Client: What is the target, and where does the binder sit?

Consultant: It is a DUF721 domain-containing protein from Kosmotoga, possibly just one domain of it. The binder, a nanobody, covers a largely hydrophobic helical surface and an adjoining polar strand.

Client: These are the sequences, each numbered sequentially along its chain rather than by an antibody scheme.

Target: MKWNHQSLDKIFESLSGSNPFFKKLKVLLLQNNWEKIVGTPNAMHTQIENFFDGKLFVSADDGVWLNELRMREKEILKRIHEELHGDFVRKIIFIPKKSK

Starting nanobody: QVQLQESGGGLVQAGGSLRLSCAASGGTFSTLFMAWFRQAPGKAREFAAGISSSGSDTDYEDSVKGRFTISRDNAKNTMYLQMNSLKPEDTAVYYCAAIELRRDSSGRIIALTYYWGKGTQVTVSS

Structure prediction before any mutation:
């Protein structure tokens, strides 16, 4: 049916720019492009965990990778803004990876 | 595949209340972001309320804030919409939606998959 496919995708895309719930989902999908944003070594050892209140929560295997990303935060934010075509993410919060 | 079944719609007088339910089967309910959309006659389908997989994050369209409450019971694989202080402009077909965050073996989010119910009619008379 027409609304099952095209209207769903269209509704999602139209809401992701203004609706906080769908904006969160769009930001979480940055994981698909995470290697492009942070580079291969960092992408292999880090991942996006959550997003709320303009804050992107990123975890790492250990503190070495967190420290490296912290030093590059402004660069990473710029690339995120380019990917999202907007400044939805205002800060990155770096956290240790939780137990498996 | 996730399957969604709405219930709880009906006819109610203005000022009244209804509680919609959306039962999910298949897949893993606790990983789904869930939402209610509605479509009034002659209008585009619009977001009404959404809830994250854990239930810790909720959001509402401005026109329903304070009147509608979205909730979920992960043990029963069911999402709810409590609708209070109903108005004639709330008359619509209400659709349950599920958004699956697919993850790879490392826990990375790689895709979204969308599922929709068939809808349930809510009619609010003056």
């Amino acid at each position: 049916m027409k609304w099952n496919h095209q209207s769903l995708d269209k509704i999602f895309e139209s809401l992701s720019g203004s609706n906080p719930f769908f904006k969160k989902l769009k930001v979480l999908l940055l994981q698909n492009n995470w290697e492009k944003i942070v580079g291969t070594p960092n992408a292999m050892h880090t991942q996006i965990e959550n997003f709320f209140d303009g804050k992107l929560f990123v975890s790492a295997d250990d503190g070495v990778w967190l420290n490296e990303l912290r030093m590059r935060e402004k660069e990473i934010l710029k690339r995120i803004h380019e990917e999202l075509h907007g400044d939805f993410v205002r800060k990155i919060i770096f956290i240790p990876k939780k137990s498996k | 595949q996730v399957q969604l079944q709405e219930s709880g719609g009906g006819l109610v007088q203005a000022g009244g209340s209804l509680r919609l339910s959306c039962a999910a089967s298949g897949g893993t309910f606790s990983t789904l972001f869930m939402a209610w959309f509605r479509q009034a006659p002659g209008k585009a389908r619009e977001f009404a309320a959404g809830i994250s997989s854990s239930g810790s994050d909720t959001d509402y369209e401005d026109s329903v804030k304070g009147r509608f409450t979205i909730s979920r019971d992960n043990a029963k694989n069911t999402m709810y919409l409590q609708m209070n202080s109903l108005k004639p402009e709330d008359t619509a077909v209400y659709y349950c939606a599920a958004i699956e965050l697919r993850r790879d073996s490392s826990g990375r989010i790689i895709a979204l998959t969308y599922y929709w119910g068939k809808g349930t009619q809510v009619t609010v008379s003056s």

Consultant: The target's helices present L8, I11, F12, F21, F22, K24, L25, L28, L29 and Q31, while the strand carries T46 to E49. Every structure and every effect on binding here is computed, not measured.

Client: Do R108I and I110L, in CDR3, make this a weaker binder?

Consultant: Yes, it is predicted to be weaker. In the starting parent, R108 lies against target Q31 and Q47 and hydrogen-bonds to the A43 backbone, while the backbone of I110 bonds to target N32. The mutant cannot be placed reliably, so its contacts are unknown. Isoleucine lacks arginine's polar tip, which may matter, but either mutation could be responsible. The parent stays.

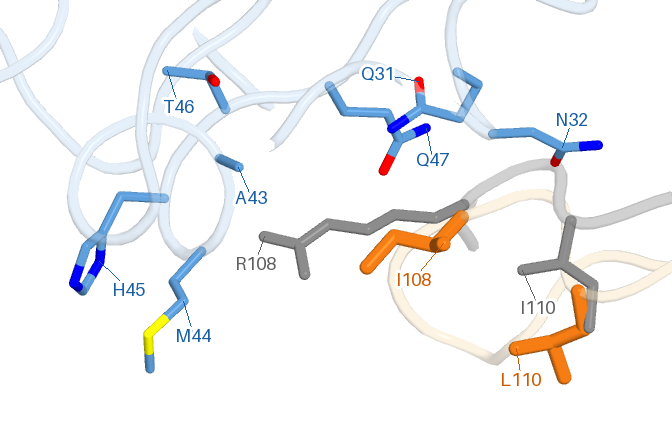
R108I and I110L near target Q31, N32, A43 and Q47, with old side chains gray, new ones orange and target residues blue. Dashes in these pictures mark polar contacts in a single prediction; the discussion ignores those that don't recur across predictions.

Client: Is binding diminished with L101V and R108Q, also in CDR3?

Consultant: Yes, predicted binding is diminished, and neither is kept. L101 only grazes target L25 and L28 in the parent. Both replacements are shorter and might fall short of their partners, but the modelled complex is too uncertain to tell.

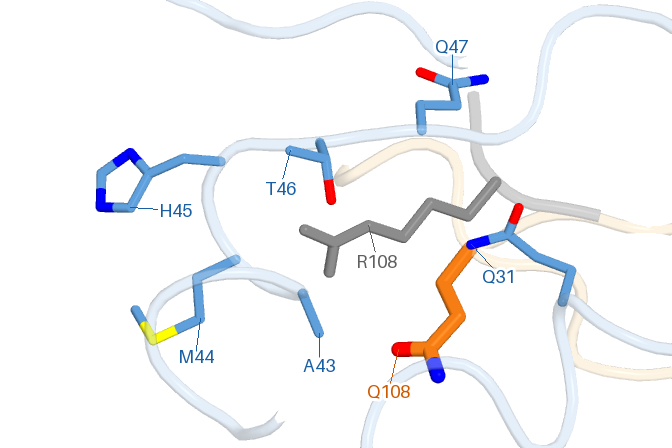
R108Q near target Q31, A43 and Q47.

Client: Would a design with D59N in CDR2 and R108E outcompete the parent?

Consultant: Plausibly not; they look evenly matched in the predictions, so the parent stays. N59 adds target F21 to aspartate's contact with P20. E108 keeps Q31 but loses Q47 and the A43 bond. Binder A35 and I109 also pick up F21 and Q31, respectively, so gains may offset losses.

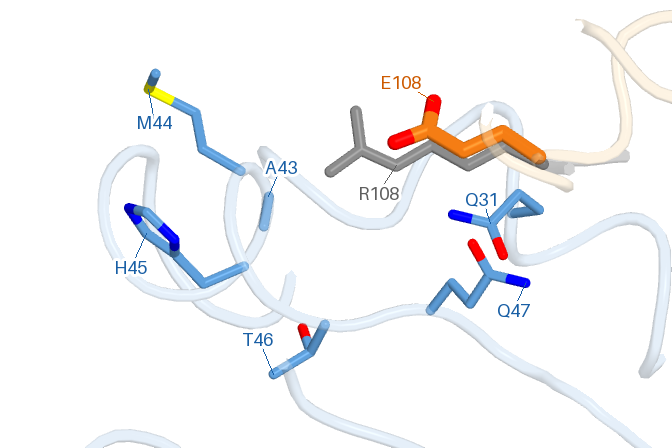
R108E beside target Q31, A43 and Q47.

Client: Are G50S in CDR2 and G107V in CDR3 likely to strengthen binding?

Consultant: No, they are expected to weaken it and are dropped. The glycines sit at the edge of target F21 and Q47, respectively, and the mutant has no dependable placement. Added side chains could crowd those spots or restrict the backbone, though that is conjecture.

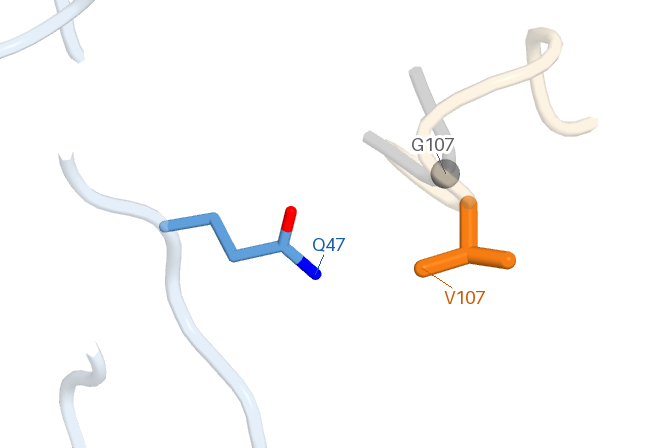
G107V near target Q47.

Client: Is the design with F33Y in CDR1 and S106Q in CDR3 worse at binding?

Consultant: No, it is predicted to be better and becomes the parent. Y33 keeps phenylalanine's contacts with target F21 and L25, though not K24 in this model. Residue 106 only brushes Q47 and K97 either way, and the binder's framework W116 gains target I11. These contacts do not clearly explain the improvement.

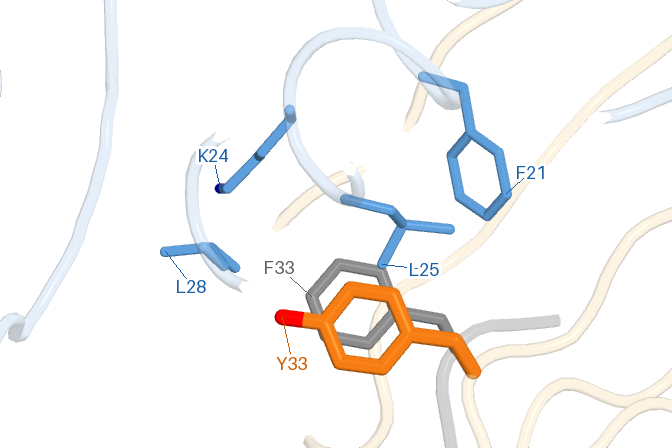
F33Y beside target F21, K24, L25 and L28.

Client: Do I99F and A111G, both in CDR3, weaken binding?

Consultant: No, they strengthen predicted binding, and both carry forward. I99 touches target F22 and L25; F99 also reaches L8 and F21. Residue 111 stays marginal to L29, while binder I109 gains Q31 and I110 loses its N32 bond. The ring plausibly fills the hydrophobic patch better, although the glycine may contribute.

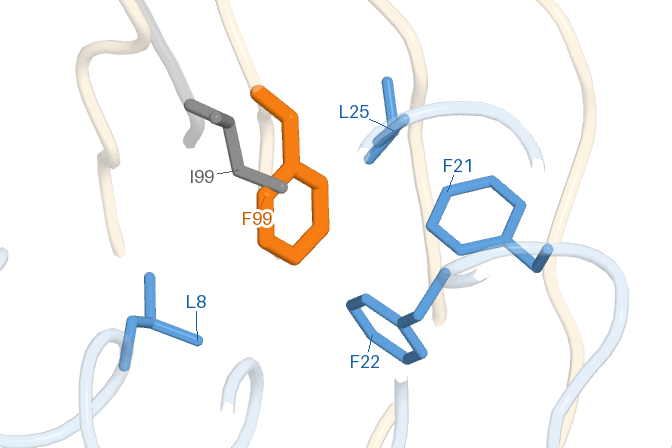
I99F among target L8, F21, F22 and L25.

Client: Do R103H and I110H, in CDR3, make it a weaker binder?

Consultant: Yes, weaker in the prediction, so the parent stands. R103 skims target E49, whereas H103 has no lasting contact. Residue 110 remains on the fringe of N32, and binder Y114 gains target F12. Losing a positive charge near E49 could hurt, but such faint contacts explain little.

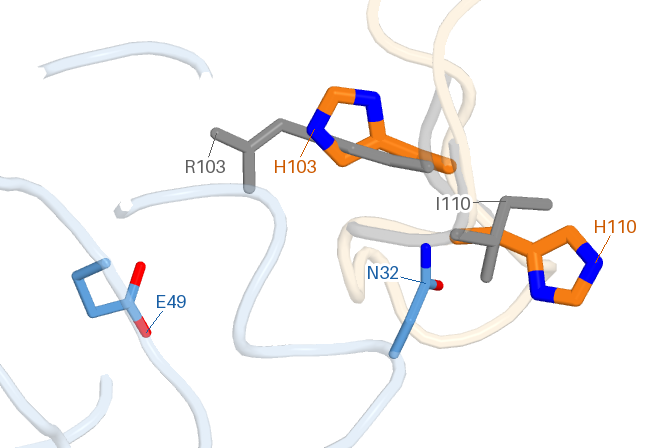
I110H and R103H near target N32 and E49.

Client: Is binding diminished by D59T in CDR2?

Consultant: No; computed binding is enhanced, and this is the new parent. Aspartate touches only target P20, while threonine also rests against F21 and hydrogen-bonds to its backbone. Binder R108 loses Q31, yet the design still gains. A small, uncharged side chain offering both a methyl and a hydroxyl seems well suited to the start of this helix.

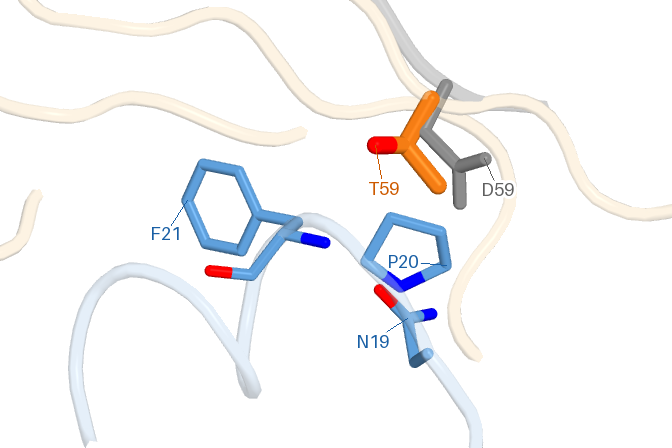
D59T beside target N19, P20 and F21.

Client: Would I110D with Y114K, in CDR3, outcompete the parent?

Consultant: Plausibly not; predicted binding is about level, and neither is kept. K114 preserves tyrosine's contact with target L8 and adds a salt bridge to D9, while residue 110 still hardly meets N32. Binder R108 regains Q31, but Q106 loses a backbone bond to Q47. The new charge pair brings no net benefit in this combination.

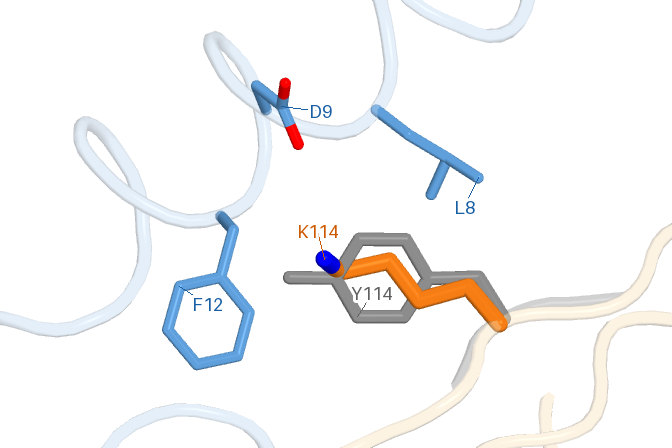
Y114K near target L8, D9 and F12.

Client: Is Y33E, in CDR1, likely to strengthen binding?

Consultant: No, it is predicted to be neutral, so Y33 stays. In this parent, tyrosine lies against target F21, K24 and L25. Glutamate keeps F21 and L25 and forms a salt bridge with K24, and binder R108 regains Q31. The charge pairing may make up for the lost ring.

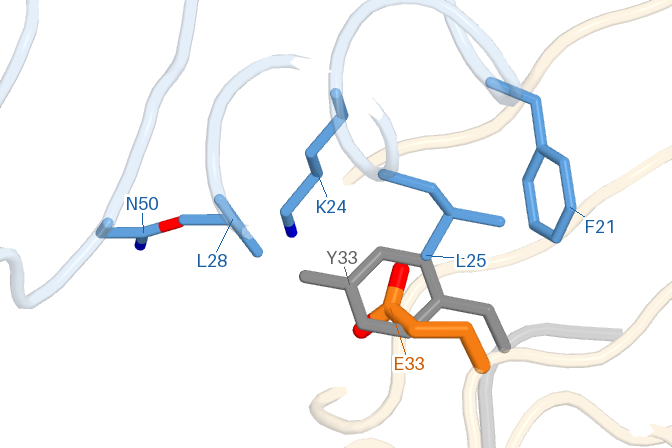
Y33E beside target F21, K24 and L25.

Client: Is the design with Y33K and, in CDR3, R103S worse than the parent?

Consultant: Yes, it is modelled as worse and set aside. K33 keeps target F21 and L25 but loses K24, perhaps through charge repulsion. S103 gives up the hydrogen bond R103 makes to the E49 backbone in this parent, and binder T59 loses its F21 bond. New contacts with target F12, L29 and Q31 apparently do not compensate. Either mutation could be the cause.

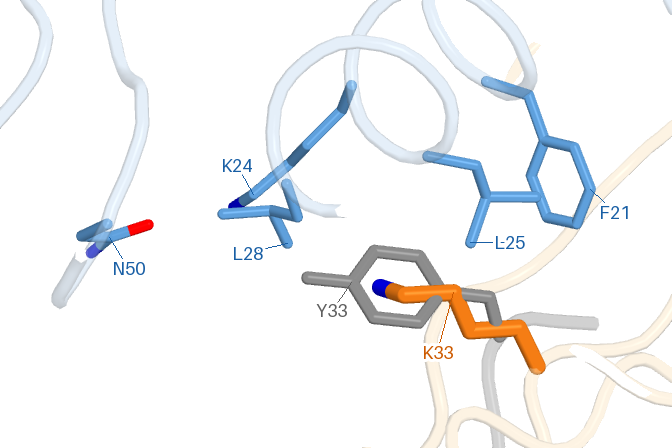
Y33K beside target F21, K24 and L25.

Client: Does L101T, in CDR3, weaken binding?

Consultant: Yes, the prediction says it does, so L101 stays. Leucine rests on target L28, whereas threonine makes no consistent contact. Binder I109 loses Q31, though R108 regains it and I110 recovers its N32 bond. Together with the earlier design containing L101V, this suggests that a short, branched side chain cannot reach the helix well.

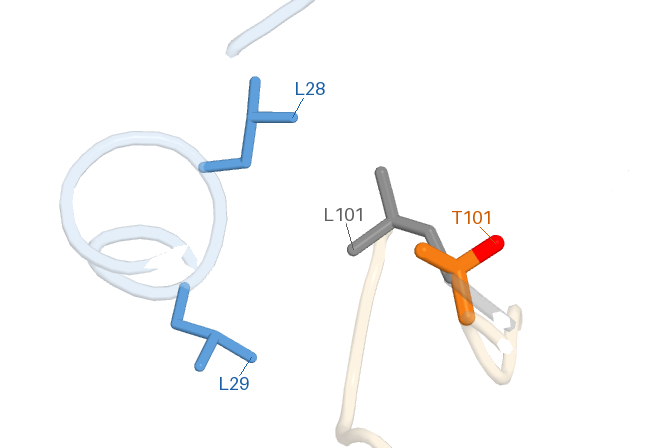
L101T near target L28 and L29.

Client: Do Q106S and Y114L, in CDR3, make it a weaker binder?

Consultant: No, a stronger one by prediction, and it becomes the parent. Restoring S106 keeps the bond to target Q47, which uses the binder's backbone. L114 touches L8 as tyrosine does. Binder R108 gains Q31 and loses a bond to the M44 backbone. Leucine may fit more snugly against L8, but the contacts do not settle which mutation helps.

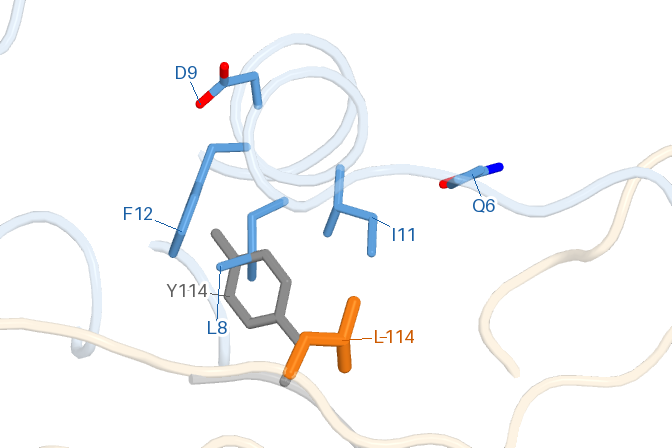
Y114L near target L8, I11 and F12.

Client: Is binding diminished with T31S in CDR1 and S105N in CDR3?

Consultant: No, predicted binding is undiminished but no better, so the parent stays. Neither position engages the target consistently before or after, which probably explains the tolerance. Elsewhere, binder L112 gains target L8.

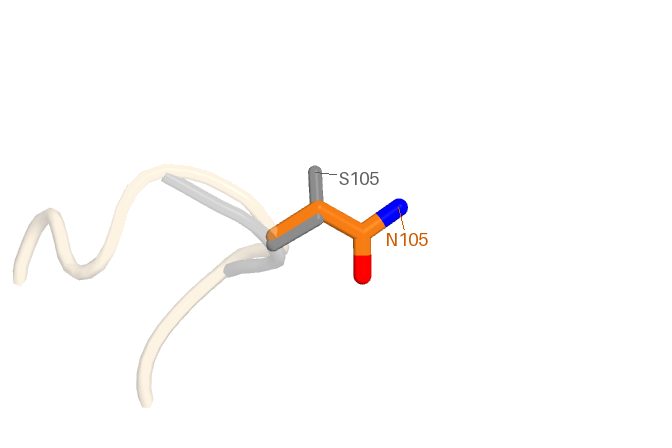
S105N, with no target residue close enough to be drawn.

Client: Would A35L in CDR1 with F99W in CDR3 outcompete the parent?

Consultant: No, it is predicted to lose by a wide margin and is dropped. L35 adds target F22 to alanine's F21 contact. W99 keeps F22 and L25 but trades L8 and F21 for F12. The binder's framework gains L15 and W3, while its Y33, F47 and T59 lose K24, F21 and P20, respectively. The combined bulk seems to shift the binder out of its fit.

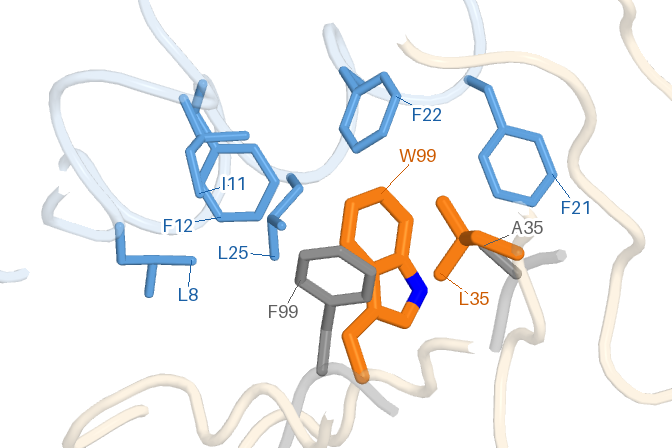
F99W and A35L among target L8, F12, F21, F22 and L25.

Client: Are M34D in CDR1 and R108N likely to strengthen binding?

Consultant: No, they are expected to weaken it greatly, and the parent stands. R108 lies along target Q31 and Q47 and bonds to the A43 and T46 backbones. N108 loses those bonds and merely grazes the glutamines, despite small gains elsewhere. Residue 34 hardly touches F21 either way, but it usually points into a nanobody's core, where aspartate could disturb the fold.

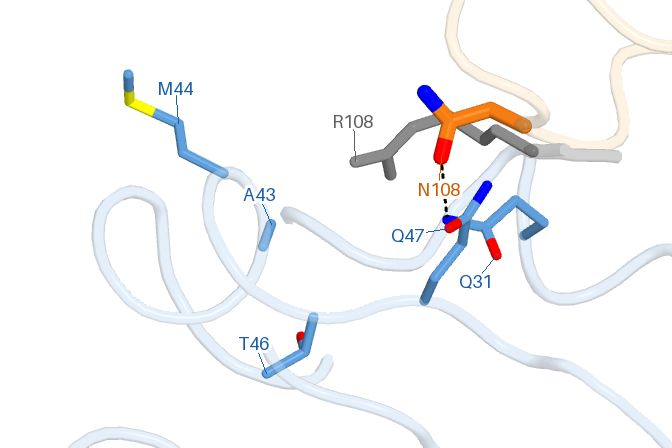
R108N near target Q31, A43, T46 and Q47.

Client: Is the design with D57W in CDR2 and L114W worse than the parent?

Consultant: Yes, far worse in the prediction, so both are discarded. W57 exchanges the salt bridge to target K24 for contact with P20 and F21, and W114 adds F12 to L8. Meanwhile binder T59 loses P20 and its F21 bond, and F99 loses L8. Each tryptophan may be displacing a well-seated neighbour.

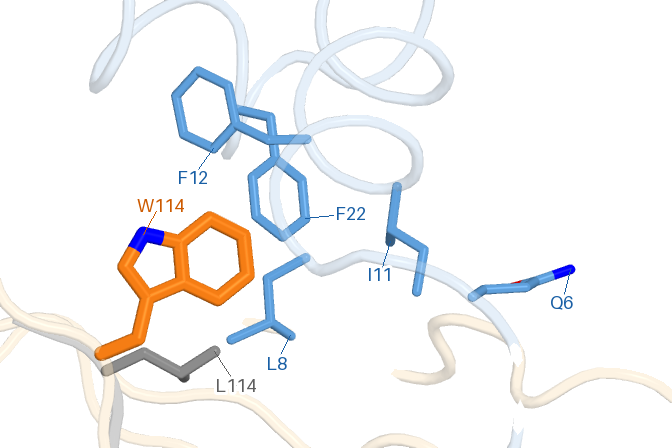
L114W near target L8, I11, F12 and F22.

Client: Do F99I and R108P, in CDR3, weaken binding?

Consultant: Yes, predicted binding falls sharply, and neither is kept. I99 retains target F21 and L25 but loses L8 and F22. P108 keeps only Q31, without arginine's hydrogen bonds. Binder T59 and S106 also lose their bonds, and L112 loses L25, though W116 gains I11. The hydrophobic and polar contacts both suffer, so neither mutation can be singled out.

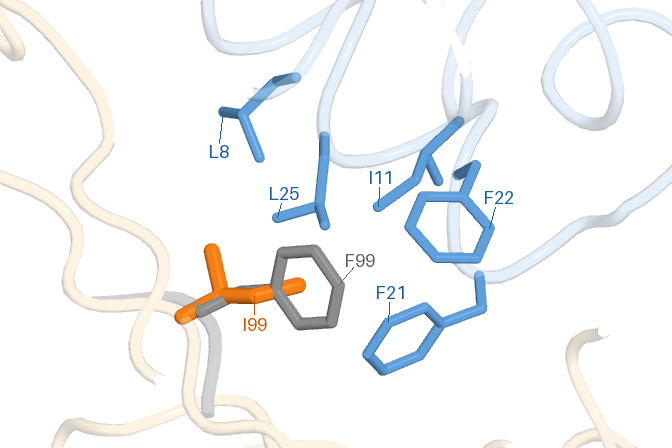
F99I among target L8, F21, F22 and L25.

Client: Which design is best overall?

Consultant: The one produced by Q106S and Y114L. It differs from the start by F33Y, D59T, I99F, A111G and Y114L, and is predicted to bind far better, with a confidently modelled interface.

Final nanobody: QVQLQESGGGLVQAGGSLRLSCAASGGTFSTLYMAWFRQAPGKAREFAAGISSSGSDTTYEDSVKGRFTISRDNAKNTMYLQMNSLKPEDTAVYYCAAFELRRDSSGRIIGLTLYWGKGTQVTVSS

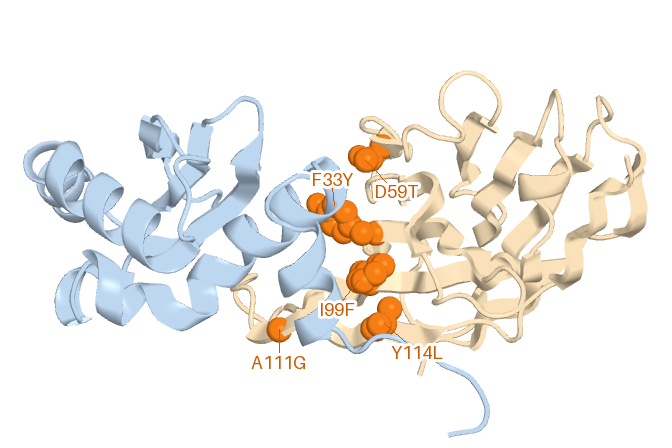
The final complex, with the target pale blue, the binder pale orange and side chains that differ from the start as orange spheres.

Client: What does this target want from a binder?

Consultant: The predictions favor well-fitted hydrophobic side chains over the helices. Binder F99 spans target L8, F21, F22 and L25, supported by Y33, a small A35 and framework F37 and F47. Binder L101 and I109 cover L28, L112 meets F12, L25 and L29, and L114 meets L8.

Around that patch, they favor threonine at binder 59 for the target's F21 backbone, aspartate at 57 for K24, and arginine at 108 for Q31, Q47 and the nearby backbone. Only D59T improves a design on its own, so the other preferences are less certain. Glutamate is tolerated at 33, and at 108 when paired with D59N.

They disfavor shortening binder L101 and, judging from paired mutations, adding bulk at 35, 57, 99 or 114, putting lysine at 33, or replacing R103, M34 or the glycines at 50 and 107. Extra contacts appear to be of little use when they displace the ones already holding the binder in place.